User: The target is the nucleoside diphosphate kinase regulator from Gammaproteobacteria.

Target sequence: MPPITLCSDDRDRLYALLDASDSDSEVIDNLYHELDRATVVSADALPADVVALDSRVTFVNEQSGKSHQVRLVWPQDHRGPETVSVLAPAGAALLGLKVGDHIAWPSEGKTLRLKLVAVDKD

Starting minibinder: SMRERFRREFRAFLARLRRFLRERLAEAGGDPAARRRVREEAKNAFVEFLFLRAESPDLVGEARRAVHRVLRRFFGAEEDQ

Predicted complex (target, then binder):
Amino acid sequence: MPPITLCSDDRDRLYALLDASDSDSEVIDNLYHELDRATVVSADALPADVVALDSRVTFVNEQSGKSHQVRLVWPQDHRGPETVSVLAPAGAALLGLKVGDHIAWPSEGKTLRLKLVAVDKD
Amino acid sequence: SMRERFRREFRAFLARLRRFLRERLAEAGGDPAARRRVREEAKNAFVEFLFLRAESPDLVGEARRAVHRVLRRFFGAEEDQ
């Protein structure tokens, strides 16, 4: 898998968030790994079609055809169904993805298959 | 808190799931293929909920047990397969 791209401030804040976590979850371990190998750029150099914190993300369930739009947020900013915490499986999986990318997420004997179709950075 | 938010969202999800099951199983009648499709759709909806909302493994187990109980009430022996 290619390294994700993020700005220096976001990576620093993510490390601090993970360091403060009192949970040893697979999501947290995977985020540490992704941050360790990430490509760091200035905020101005983040590609417009790559998911970052505070991005509004549209993705489609390839099995049902249903569309979802959420804003990827820091956990303290998660307010309801229109947001997704970066510590949720979806948030961790979306971070650093590019428009056109796919997610395959196995859980509960099923595999969720999604396609990222839009990123907006108001 | 994170736990309170998850439980609130999960209760809302379960309410939607029960409505979905009642309506779609009424449409399916006794057709085994249609009933199986409804069960699979319910399971897929739960996986999507976990993907979007589950921030803690201990809450996932509680949610799984609750969904399993709902599915057993509607499908019985079919759920054991």

All structures and outcomes here are computed predictions, not measurements.

What do Arg5Glu and Glu48Asp together do to the binder's predicted affinity?

Model: Nothing meaningful; it holds steady. In the binder's first helix, position 5 trades a hydrogen bond with target His78 for one with the backbone of target Gly80. In the second helix, the shorter Asp48 loses the glutamate's hydrogen bonds to target Asn61 and His68, while binder Val47 and Phe51 gain packing. These changes may offset each other, and the starting design remains the parent sequence.

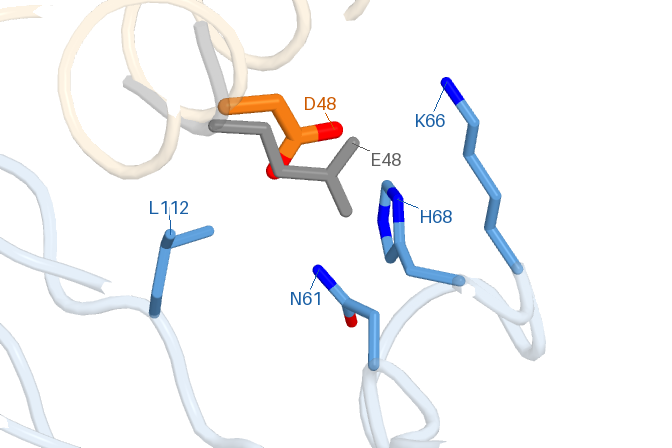
Glu48Asp is shown with target Asn61, Lys66, His68 and Leu112, with the old side chain gray, the new one orange and target residues blue. Throughout, dashed lines are the polar contacts of just the one model drawn; the text goes by what most predictions agree on, which may be fewer bonds.

User: Would Pro57Phe be worth keeping for binding purposes?

Model: No, predicted binding declines. Pro57, in the binder's third helix, rests against target Ser25, whereas phenylalanine finds no lasting partner. This polar loop seems to offer an aromatic ring little.

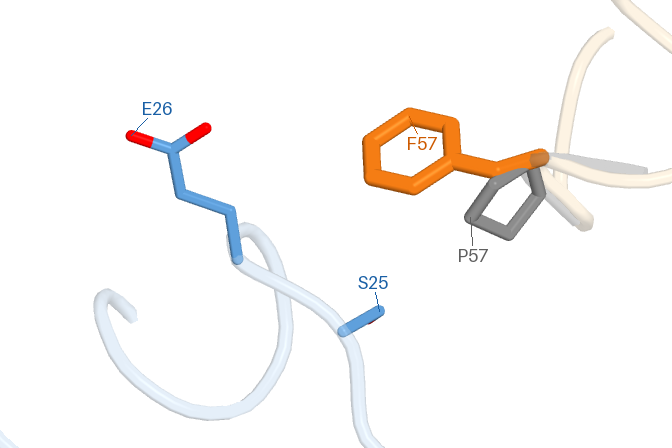
Pro57Phe is shown with target Ser25 and Glu26.

User: True or false: the Asn44Asp candidate is predicted to bind less tightly than the parent sequence.

Model: False; it is predicted to bind more tightly. Asn44, in the binder's second helix, only grazes target Lys110. Aspartate is similar in size but negatively charged, and it lies against that lysine and forms a salt bridge. This probably outweighs the loss of the hydrogen bond between binder Arg5 and target His78. Asn44Asp joins the parent sequence.

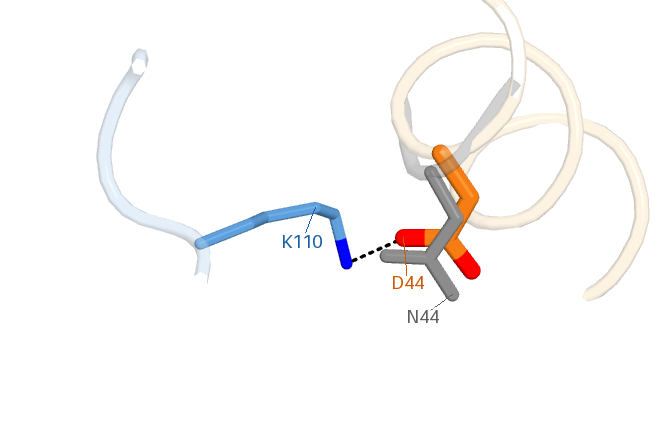
Asn44Asp is shown with target Lys110.

User: What does Pro57Phe with Arg73Glu do to affinity?

Model: Predicted affinity hardly moves, so neither is kept. Phe57 now lies against target Ser25 and Val27, where proline met only the serine. Binder position 73, also in the third helix, has no stable target contact with either side chain.

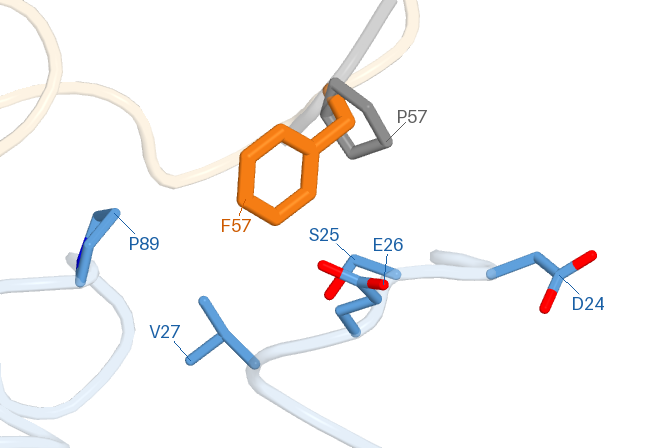
Pro57Phe is shown with target Asp24, Ser25, Glu26, Val27 and Pro89.

User: If Leu50Phe were adopted, would it be worth keeping?

Model: No, predicted binding declines sharply. Leu50, in the binder's second helix, sits against target Trp105 and Glu108. With phenylalanine, the binder cannot be placed reliably on the target. The larger, rigid ring may not fit the space leucine occupies.

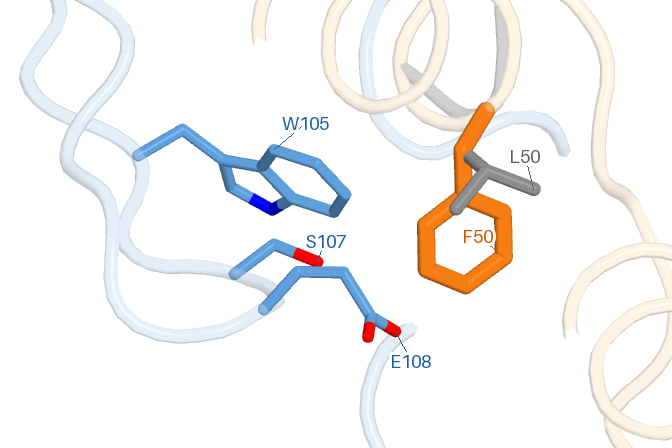
Leu50Phe is shown with target Trp105, Ser107 and Glu108.

User: True or false: Phe51Ala with Pro57Phe weakens predicted binding.

Model: True. Phe51, in the binder's second helix, reaches a hydrophobic patch formed by target Pro89, Ala90, Ala93, Ile103, Trp105, Leu112 and Leu114. Alanine retains only the Trp105 contact and a backbone-to-backbone hydrogen bond with Ala90. Binder Phe57 merely brushes target Ser23 and Ser25. Since Pro57Phe alone was also unfavorable, the decline cannot be pinned on alanine.

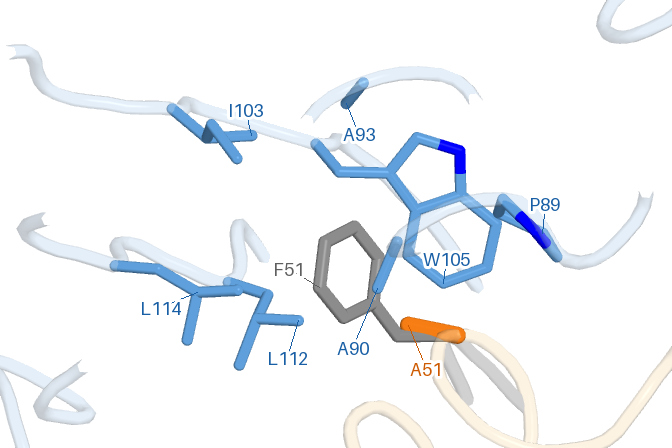
Phe51Ala is shown with target residues including Pro89, Ala90, Trp105 and Leu112.

User: What does Glu55Thr do to affinity?

Model: Nothing meaningful in the prediction. Glu55, in a binder loop, hydrogen-bonds to target Ser85 and touches Leu87 and Ala88 beside it. The shorter threonine loses all of that, but binder Arg5 gains a hydrogen bond to the backbone of target His78, and binder Ala54 meets target Pro89, perhaps compensating. The parent sequence keeps Glu55.

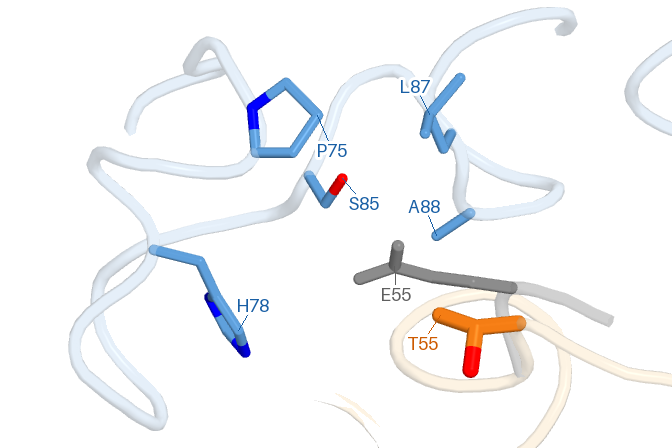
Glu55Thr is shown with target residues including Ser85, Leu87 and Ala88.

User: Would Phe51Ala with Arg53Glu be worth adopting?

Model: No, modelled binding falls steeply, and no dependable complex emerges. Arg53, in the binder's second helix, donates hydrogen bonds to target His78 and the backbone of target Pro81 and Thr83. Glutamate cannot serve as that donor, which is a plausible cause, though the substitution is not tested alone.

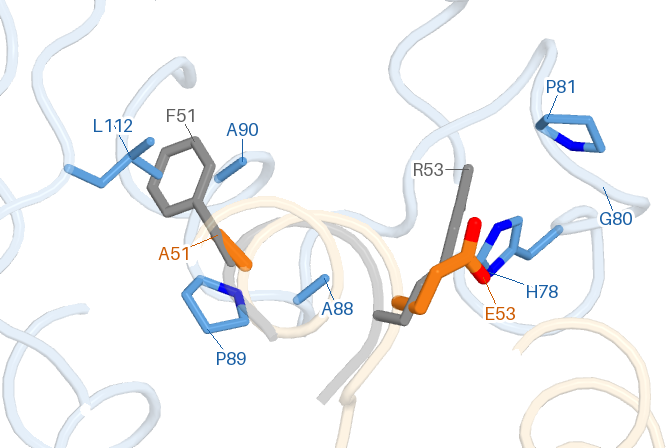
Phe51Ala and Arg53Glu are shown with target residues including His78, Pro81, Pro89 and Ala90.

User: True or false: the Glu48Lys candidate is expected to bind less tightly than the parent sequence.

Model: True, by a wide margin, and its placement becomes uncertain. Binder Glu48 hydrogen-bonds to target Asn61 and His68 and leans on target Leu112. The earlier candidate carrying aspartate lost those bonds without an overall penalty, so lysine's positive charge or extra length may matter more than the bonds themselves.

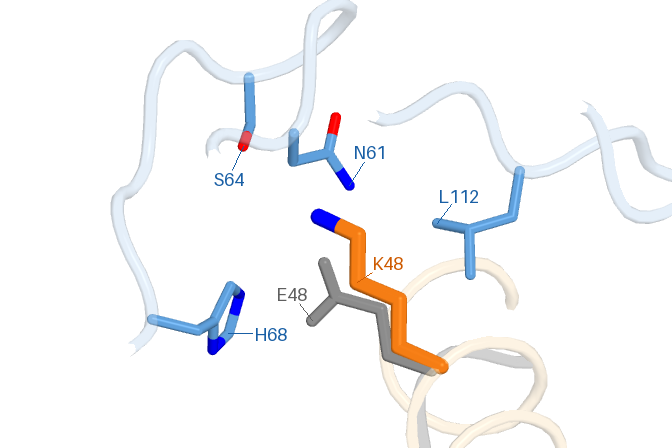
Glu48Lys is laid onto the earlier design's pose, with target Asn61, Ser64, His68 and Leu112.

User: What does Phe51Leu do to affinity?

Model: It greatly lowers predicted affinity. Phenylalanine's broad contact with the target's hydrophobic patch gives way to an unresolved binding arrangement. Leucine is also nonpolar, so hydrophobicity alone appears insufficient here.

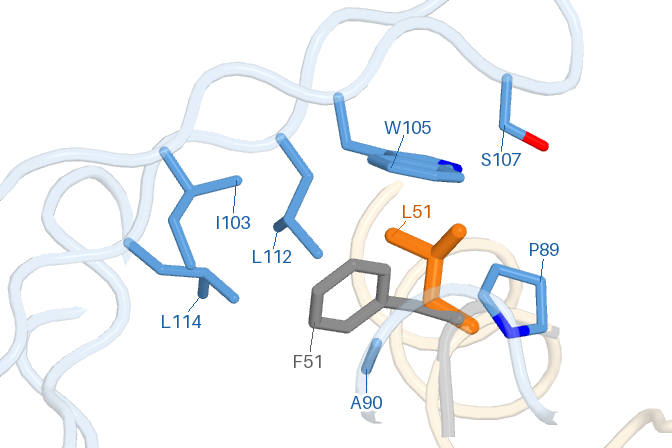
Phe51Leu is shown with target residues including Ala90, Ile103, Trp105 and Leu114.

User: Would Phe51Val be worth keeping?

Model: No, computed binding drops heavily, with no trustworthy fit to the target. Valine branches close to the backbone and is less comfortable in a helix, which might disturb the binder's backbone hydrogen bond to target Ala90.

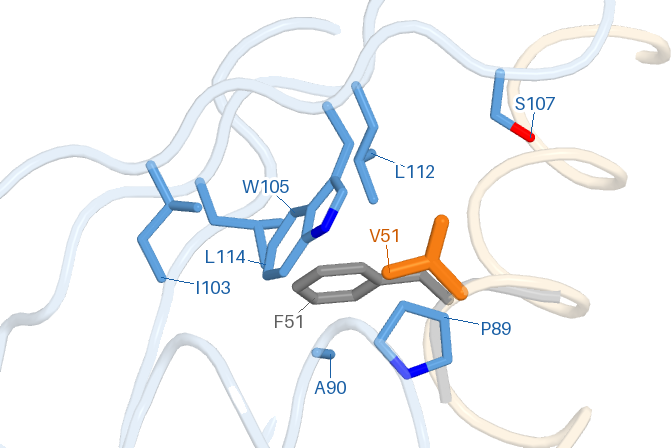
Phe51Val is shown with target residues including Pro89, Ala90 and Trp105.

User: True or false: Phe46Met loosens predicted binding.

Model: True, and severely. Phe46, in the binder's second helix, touches only target Glu108, yet with methionine the binder finds no convincing position. That modest contact does not explain so large an effect. The ring might also brace the binder's own fold.

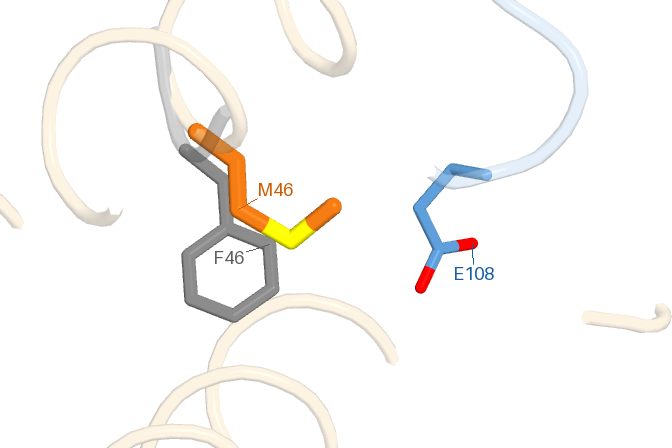
Phe46Met is shown with target Glu108.

User: What does Phe51Ile do to affinity?

Model: It lowers predicted affinity drastically, and the new contacts cannot be assigned reliably. Like leucine and valine, isoleucine is branched, and that shape may fit poorly where the flat ring lies against target Trp105 and its neighbors.

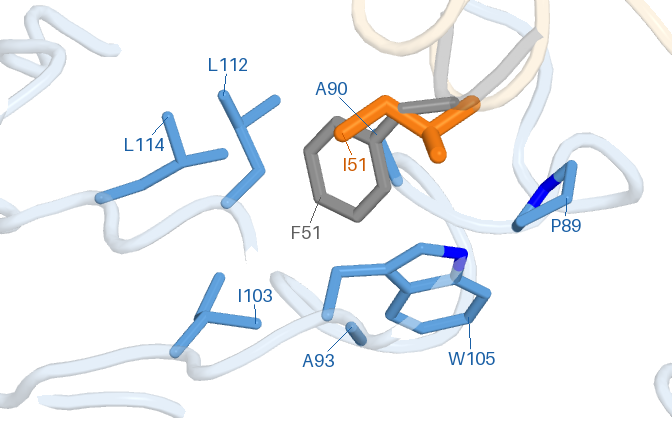
Phe51Ile is shown with target residues including Ala90, Ala93, Ile103 and Trp105.

User: If Phe51Ala and Arg73Glu were adopted together, would they be worth keeping?

Model: Yes, predicted binding improves greatly, and both enter the parent sequence. Ala51 gives up most of the ring's packing but still touches target Trp105 and keeps the backbone hydrogen bond to target Ala90. Binder Leu52 now meets target Phe59, and binder Arg53 bonds to the backbone of target Gly80. Binder Asp44 loses its packing against target Lys110 but retains the salt bridge.

A small residue may let the helix settle differently. However, the same contact shifts appeared when Phe51Ala was paired with Pro57Phe, and Glu73, like the arginine before it, has no lasting target contact. The contacts therefore do not fully explain the gain, and the credit belongs to the pair.

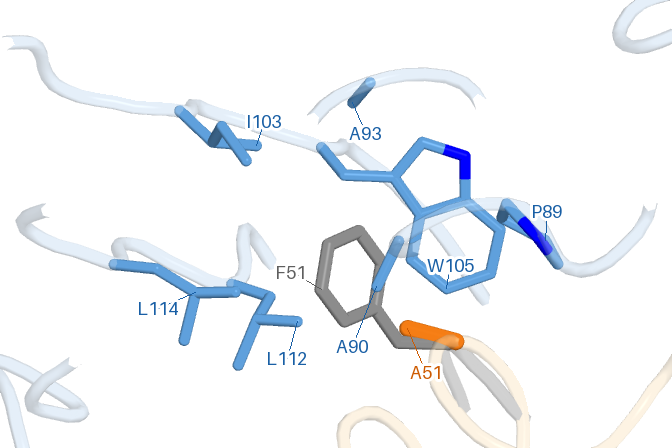
Phe51Ala is shown with target residues including Ala90, Ile103, Trp105 and Leu112.

User: True or false: the Arg5Met candidate is predicted to bind less tightly than this parent sequence.

Model: False; predicted binding is roughly equal. Binder Arg5 both touches and hydrogen-bonds to target His78 in this parent sequence. Methionine preserves only the packing, suggesting that the bond adds little. Arg5 stays.

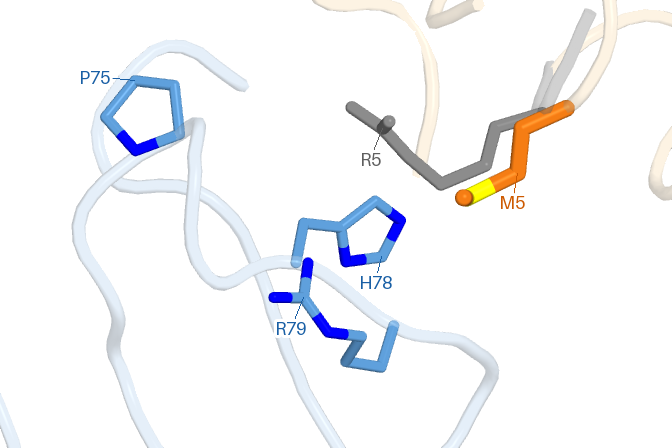
Arg5Met is shown with target Pro75, His78 and Arg79.

User: What does Glu48Val with Leu50Phe do to affinity?

Model: It lowers modelled affinity sharply, leaving no well-defined complex. Valine cannot make glutamate's hydrogen bonds to target Asn61 and His68, and phenylalanine may crowd target Trp105 and Glu108. Leu50Phe was already very damaging alone, so valine's share is unknown.

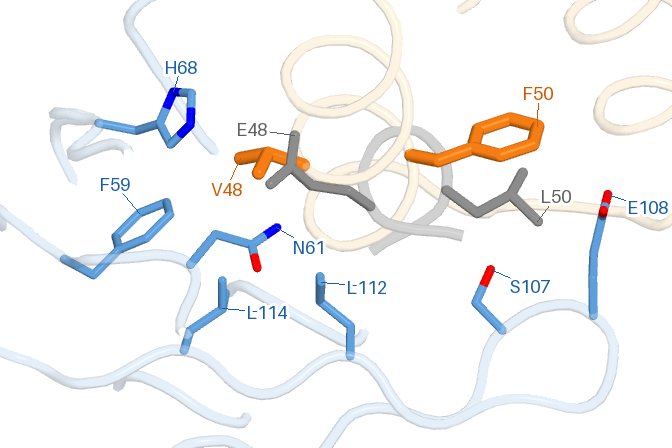
Glu48Val and Leu50Phe are shown with target residues including Asn61, His68, Glu108 and Leu112.

User: Would Ala51Phe with Glu55Gln be worth keeping?

Model: No, predicted binding declines. The restored ring covers the hydrophobic patch again, but binder Leu52 leaves target Phe59, and binder Arg53 loses its hydrogen bonds to target His78 and Gly80. Binder Gln55 also lacks glutamate's hydrogen bond to target Ser85. Either substitution could be responsible, but richer packing at one position evidently does not guarantee a better interface.

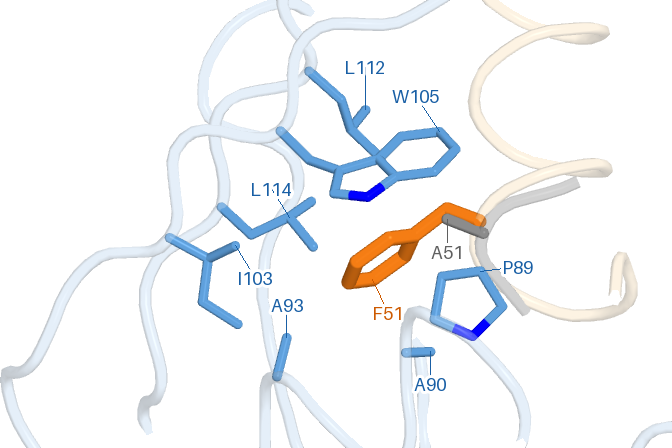
Ala51Phe is shown with target residues including Pro89, Ala90, Trp105 and Leu114.

User: Which design comes out best overall?

Model: The one carrying Asn44Asp, Phe51Ala and Arg73Glu, which is predicted to bind far better than the starting design.

Final sequence: SMRERFRREFRAFLARLRRFLRERLAEAGGDPAARRRVREEAKDAFVEFLALRAESPDLVGEARRAVHRVLREFFGAEEDQ

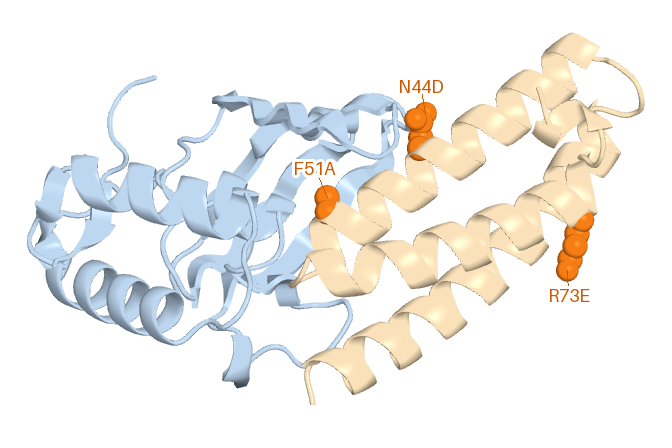
The whole final complex is shown with the target pale blue, the binder pale orange and the side chains that differ from the start as orange spheres.

User: What does this target want from a binder?

Model: The predictions favor an interface carried mainly by the binder's second helix. Acidic Glu40 and Asp44 pair with target Lys110, while nonpolar Phe46, Val47 and Leu50 cover the target surface around Trp105 and Glu108. From the third helix, binder Arg64 forms a salt bridge with that glutamate. An acidic side chain appears to suit binder position 48, near target Asn61 and His68, and a hydrogen-bond donor such as arginine appears to suit position 53.

At binder position 51, alanine and phenylalanine both preserve the backbone hydrogen bond to target Ala90, and the best prediction combines alanine with Glu73. Binder positions 5 and 55 look more tolerant.

The predictions disfavor leucine, valine or isoleucine at 51, methionine at 46, lysine at 48 and phenylalanine at 50. Phenylalanine at 57 shows no benefit, and glutamate at 53 is suspect, though it appears only alongside another substitution.